Substitutions in a minibinder against a DUF2188 domain-containing protein

The target, a DUF2188 domain-containing protein from Actinomycetes: MAKGDVSTYNDDGVWKSKVEGSSRAAHAGGTKAEQQAVGKKMAQERGVEHTIRKLDGTVGEKNSYGNDPNPPRG

The starting design, a minibinder of 72 residues: MTPEQILQFFYFILEEAANEPGASPSSLTDFADSLFDIIDNMGLSPPTRQFLNRELVKRFKKLKKRIKKRKN

In silico complex, binder last:
């Protein structure tokens, strides 16, 4: 299920993050590391997967925050 | 160094990677991704880094297309 997942990618030299299903990037700019951190926060808040894409659009890194891991109350 | 001097240096090493006999679209992508990481850590002003990112992405796309034609 890609709906609601977060993708961080490079658009013509600009790093961006968007929620899959959205028609536009929610955030743009900064270094790769900065925008990757933005995308990670987005994915963590939503409990979804975060895909970080290489310069050619292929998957470079994928992190899951959406499995229900039971982050315990302790 | 001026932004143009930095750009020419990165152009040169990107061209060299693309000209390797075993170069592929994926190997060039991995190399270019590593170059962007280096640029991010050079402490450049945001406008200079943006300039380099834009110009290098343009060159990367041209070189990747050239590799794909060579492999066909």
């Amino acid at each position: 299920m890609a709906k609601g997942d977060v993708s961080t990618y490079n658009d013509d030299g600009v790093w961006k993050s968007k929620v899959e299903g959205s028609s536009r990037a929610a955030h743009a700019g900064g270094t790769k590391a900065e925008q990757q951190a933005v995308g990670k926060k987005m994915a963590q808040e939503r409990g979804v997967e975060h895909t970080i894409r290489k310069l050619d659009g292929t998957v470079g890194e994928k992190n899951s925050y959406g499995n229900d891991p039971n982050p315990p109350r302790g | 160094m001026t932004p143009e001097q930095i750009l020419q240096f990165f152009y040169f090493i990107l061209e060299e990677a693309a000209n390797e006999p075993g170069a592929s679209p994926s190997s060039l992508t991995d190399f270019a991704d590593s170059l962007f990481d280096i640029i991010d850590n050079m402490g450049l002003s945001p406008p200079t880094r943006q300039f380099l990112n834009r110009e290098l992405v343009k060159r990367f796309k041209k070189l990747k297309k050239r590799i794909k034609k060579r492999k066909n």

The site on the target is made mostly of loops, which supply D12, G13, G30, T31, K54, L55 and D56, with N10, W15 and R53 on neighboring strands and K32 on a helix. The binder faces it with its second and third helices. Nothing here was measured in a lab: structures and outcomes alike are computed. Each round is compared with the parent sequence, meaning the best design up to that point.

Round 1. Binder F36, on helix 2, rests against the target's L55. What does F36L do? Predicted affinity rises, and the substitution enters the parent sequence. L36 keeps the contact with L55, while the binder's F60 loses touch with target D56. The contacts do not explain the gain, though a smaller, branched hydrophobic side chain may fit more comfortably beside L55 than a ring does.

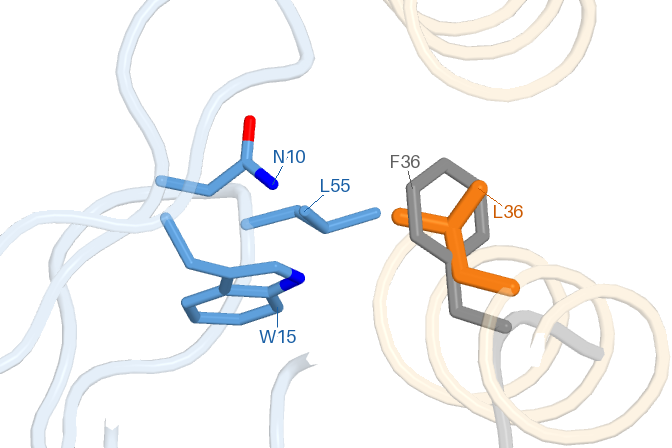
F36L near target N10, W15 and L55, with the old side chain in gray, the new one in orange and the target's residues in blue. In every panel, a dashed line is a polar contact in that particular model; some don't hold up in repeat predictions, and the text doesn't count them.

Round 2. Binder L36 touches target L55, and binder R49, on helix 3, lies against target T31 and hydrogen bonds to the backbone of G30. How do L36G and R49S fare together? Predicted binding is greatly reduced, and the pair is dropped. The variant has no reliable modelled placement on the target. Glycine removes a hydrophobic side chain and tends to destabilize helices, while serine is probably too short to reach G30 and T31. Either could be responsible.

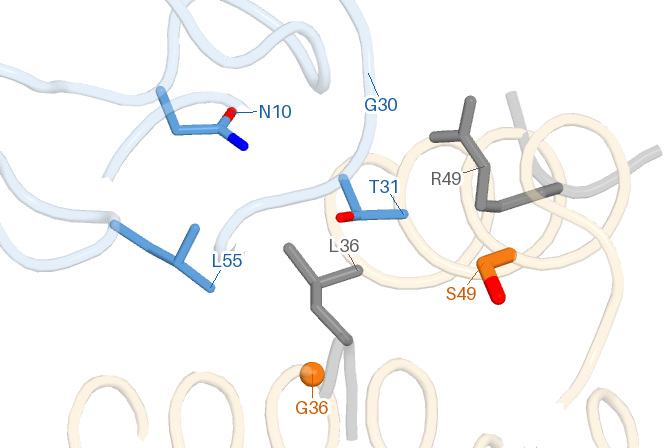
L36G and R49S, shown with target N10, G30, T31 and L55.

Round 3. On helix 2, binder D40 contacts target T31 and accepts a hydrogen bond from the backbone of K32. What follows from D40W? The predicted effect is strongly negative, so D40 stays. Tryptophan lies against G30 and T31 but cannot accept that hydrogen bond. The binder also loses R49's bond to G30, V57's contact with D12 and K61's salt bridge to D12. A small carboxylate suits an exposed backbone NH, and the bulky ring probably pushes the binder out of position.

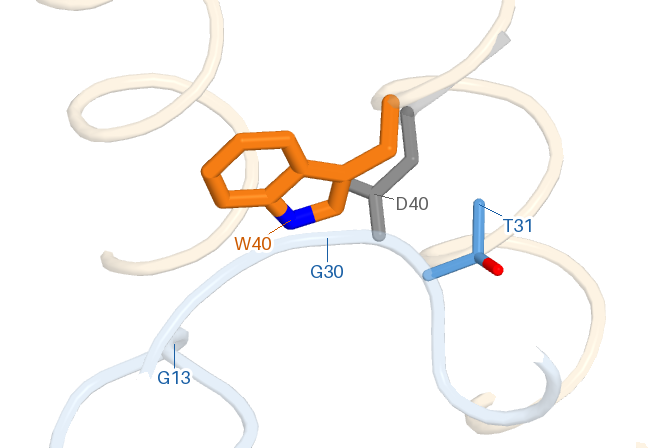
D40W with target G13, G30 and T31, the old binder being laid onto the new pose.

Round 4. Binder R49 reaches target G30 and T31, and binder F60, further along helix 3, leans on target L55. What happens with R49D and F60Q? The pair is expected to hurt badly and is not kept. No dependable binding pose emerges. One substitution swaps a long, positive hydrogen bond donor for a short acid, and the other puts a polar amide beside a leucine. Both are plausible causes, and this round cannot separate them.

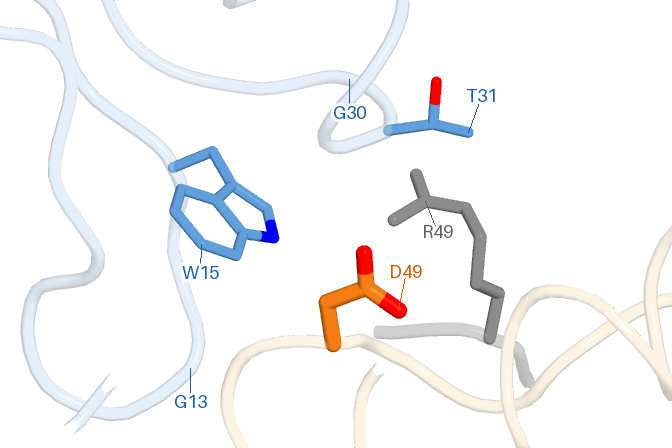
R49D with target G13, W15, G30 and T31, the variant being laid onto the earlier design's pose.

Round 5. On helix 3, binder Q50 has no lasting contact with the target, and binder K64 only grazes target D56. Where do Q50E and K64E lead? Predicted binding is essentially unchanged, and the parent sequence stands. E50 also stays clear of the target, E64 puts a negative charge near the negative D56, and R49's hydrogen bond to G30 disappears. Like charges may be tolerated here because they sit at the rim, where water can screen them.

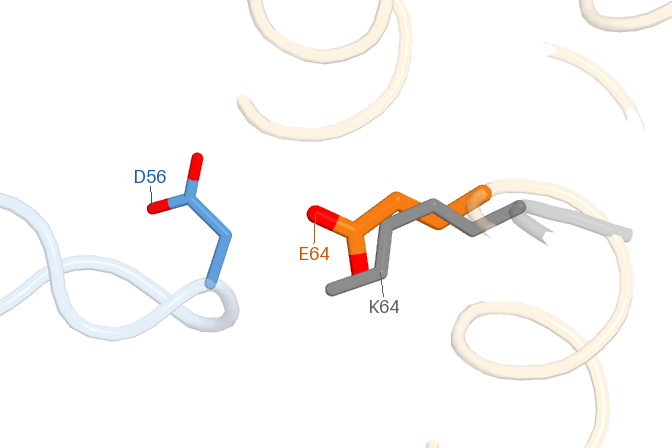
K64E, shown with target D56.

Round 6. Binder R54, on helix 3, brushes target D12 and G13. What is the effect of R54L? Predicted affinity falls, and the arginine is retained. Leucine settles against G13, but binder R49 loses its bond to G30 and binder V57 its contact with D12. A positive side chain may suit the acidic surroundings of D12 better than a hydrophobic one, even without a steady salt bridge.

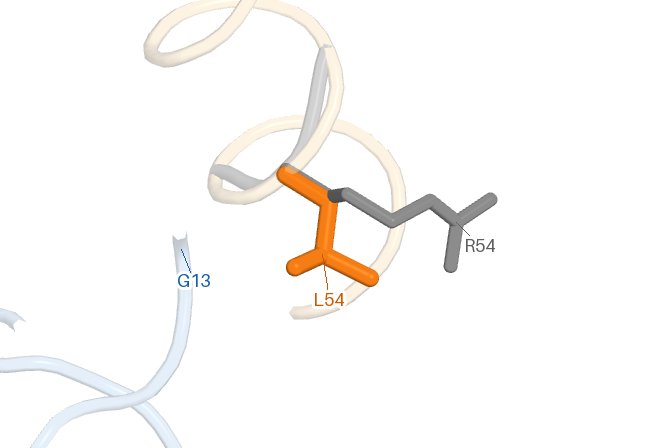
R54L with target G13, the old binder being laid onto the new pose.

Round 7. Binder K58, also on helix 3, makes no consistent contact with the target. Does K58R change anything? It is expected to help, and it joins F36L in the parent sequence. R58 forms a salt bridge with target D12, while the binder's K61 gives up its own bridge to that residue. Since the charge is the same, the gain probably comes from arginine's longer reach and its flat guanidinium group, which pairs well with a carboxylate.

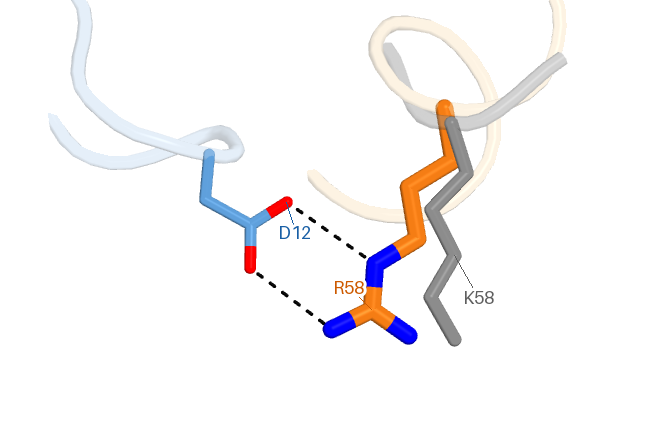
K58R, shown with target D12.

Round 8. The ring of binder F60 sits against target L55. How does F60E compare? Predicted affinity falls steeply, and the substitution is discarded. Glutamate still touches L55, but binder T29 loses its hydrogen bond to target D56. A carboxylate is probably a poor replacement for a broad nonpolar ring beside a leucine, particularly with the acidic D56 next door.

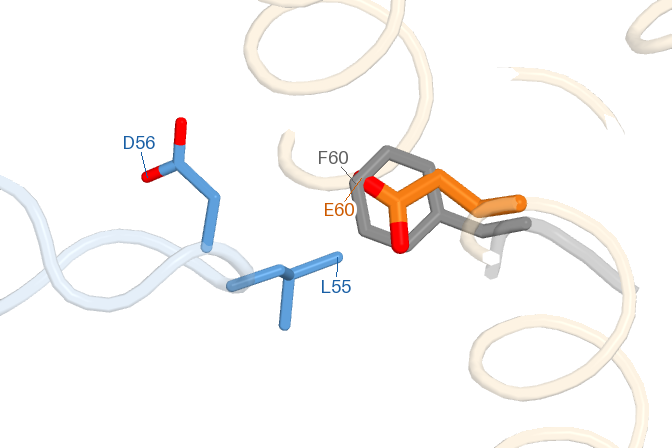
F60E, shown with target L55 and D56.

Round 9. In the current parent sequence, binder R49 lies along target T31. What does R49L bring? The predicted effect is negative and large, so R49 remains. Leucine makes no steady contact with the target. Serine and aspartate also fared poorly here, though each came with a second substitution. All three are shorter than arginine and lack its positive charge, which suggests that this position needs reach, a charged polar tip or both.

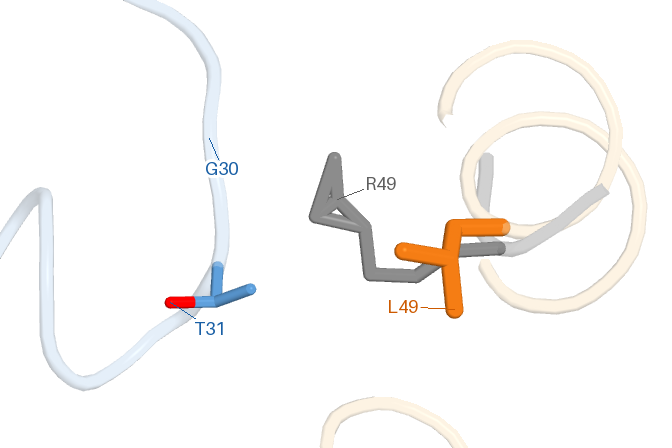
R49L, shown with target G30 and T31.

Round 10. Binder R58 forms a salt bridge with target D12, and binder F60 contacts target L55. What comes of R58Y with F60L? Predicted binding is sharply reduced, and neither is carried forward. Y58 has no stable partner on the target, whereas L60 still meets L55. Binder V57 loses its contact with G13, and a new salt bridge from binder K64 to D56 does not make up the difference. The missing bridge to D12 is one likely cost and the smaller side chain at 60 is another, but their shares are unknown.

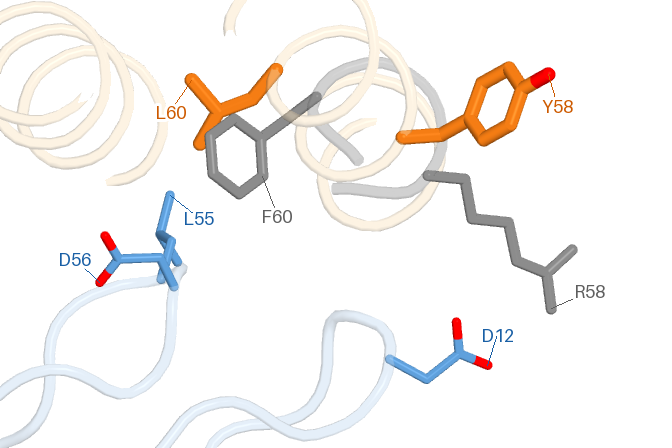
R58Y and F60L, shown with target D12, L55 and D56.

Round 11. Binder D33, on helix 2, has a salt bridge to target K32, while binder K68, on helix 3, has no regular target contact. What is the result of D33M and K68A? Predicted binding is improved, and both pass into the parent sequence. M33 gives up the salt bridge and nestles among target W15, K32, K54 and L55, while A68 remains out of contact. A flexible, nonpolar methionine suits a patch made of a tryptophan, a leucine and the carbon stems of two lysines. That makes D33M the likelier source of the gain, although neither substitution is tested alone.

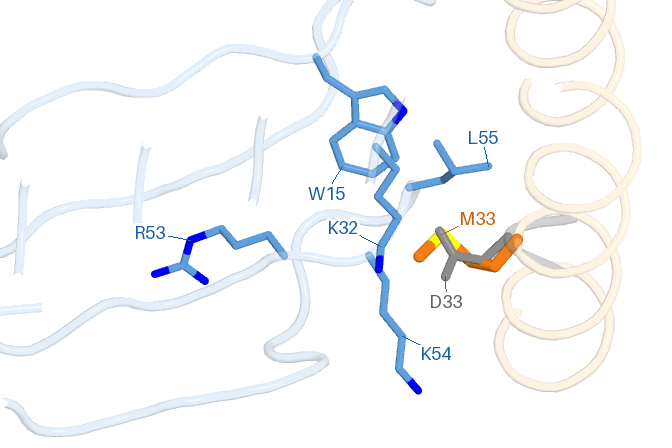
D33M, shown with target W15, K32, R53, K54 and L55.

Round 12. Binder T2 and E20 lie in loops, neither in steady contact with the target. How does the design respond to T2S and E20R? Predicted affinity holds about level, and the pair is not adopted. Neither new residue engages the target, which probably explains why even a charge reversal passes unnoticed.

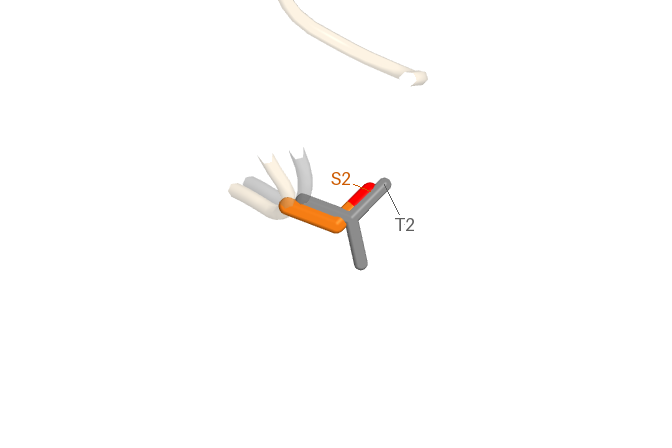
T2S, with no target residue close enough to be drawn.

Round 13. On helix 3, binder K61 now only skims target D12, and binder K69 has no persistent contact. What do K61R and K69A do together? The predicted effect is neutral, leaving the parent sequence as it is. R61 forms a salt bridge with D12, and A69 stays off the target. Because binder R58 already pairs with D12, a second arginine may have little to add.

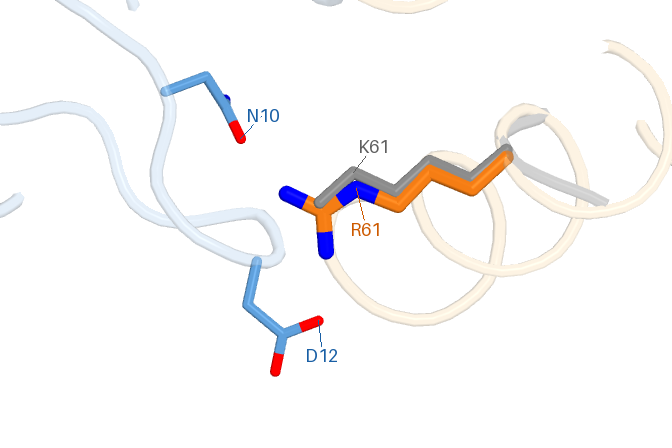
K61R, shown with target N10 and D12.

Round 14. Binder E4, on helix 1, has no sustained contact with the target. Does E4R matter? It is expected neither to help nor to hurt, and E4 stays. Arginine finds no partner either, presumably because this position is too far from the site for its charge to count.

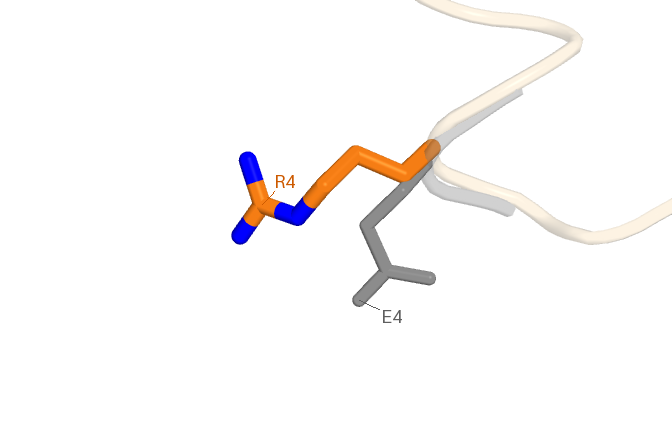
E4R, with no target residue close enough to be drawn.

Round 15. Binder K61 lies at the edge of contact with target D12. What does K61R do alone? Predicted binding is about the same, so the substitution is left out. The salt bridge to D12 appears again, as in round 13. The contrast with round 7 suggests that one well-placed arginine collects most of what this aspartate offers.

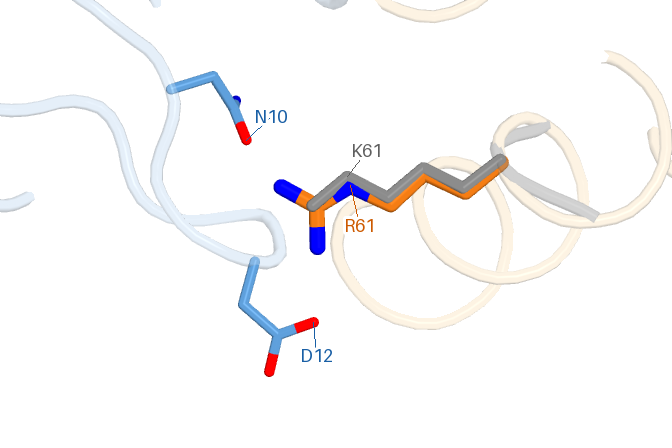
K61R as a single substitution, shown with target N10 and D12.

Round 16. Binder K69, near the end of helix 3, does not steadily touch the target. How does K69A fare by itself? Predicted affinity barely moves, and the parent sequence is kept. Alanine makes no contact either. Together with round 15, this indicates that round 13 did not conceal a gain cancelled by a loss.

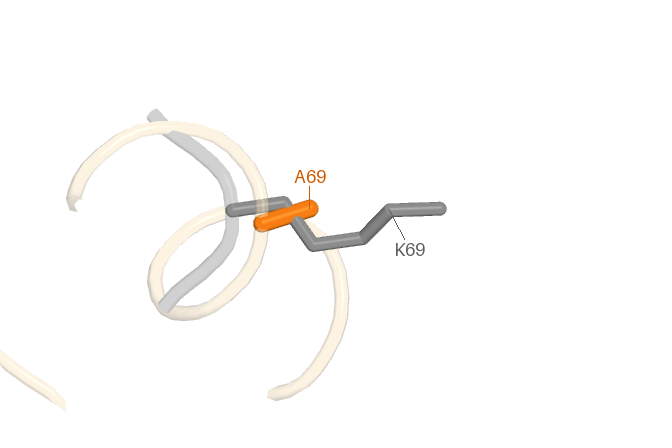
K69A, with no target residue close enough to be drawn.

The best design overall comes from round 11 and carries D33M, F36L, K58R and K68A. Its predicted binding is greatly improved over the start, and its interface is modelled with confidence.

The final sequence: MTPEQILQFFYFILEEAANEPGASPSSLTDFAMSLLDIIDNMGLSPPTRQFLNRELVRRFKKLKKRIAKRKN

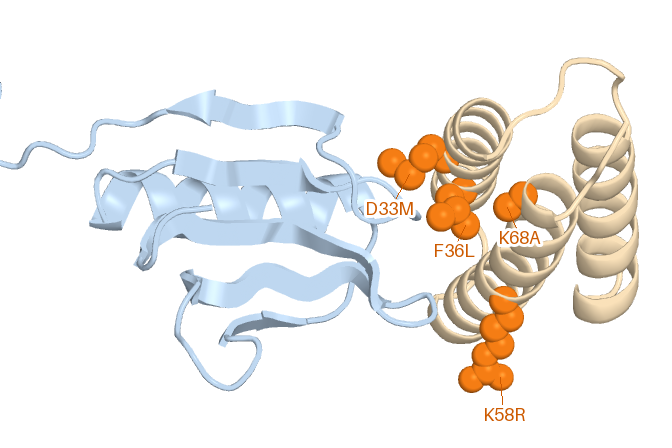
The whole final complex, with the target in pale blue, the binder in pale orange and the side chains that differ from the start as orange spheres.

For this target, the predictions favor a nonpolar cluster around its L55, flanked by polar anchors. On the binder, that means leucine rather than phenylalanine at 36, phenylalanine at 60, and probably methionine at 33, where it also reaches target W15, K32 and K54. One anchor lies along target G30, T31 and K32, where the predictions favor a small hydrogen bond acceptor, D40, and a long, positive R49. Another is target D12, best met by arginine at binder position 58, with R54 retained nearby. Binder T29 and D30 hold target D56 and K54, and binder N53 and V57 cover target G13, but these positions are never varied, so their preferences are unknown.

The predictions argue against tryptophan at binder position 40, an acid at 60 and leucine at 49 or 54. Glycine at 36, glutamine or leucine at 60 and tyrosine at 58 are also suspect, though each appears only alongside another substitution. Little predicted affinity is gained from a second salt bridge to target D12, or from the changes tried at the rim, in the binder's loops, on helix 1 and at position 69.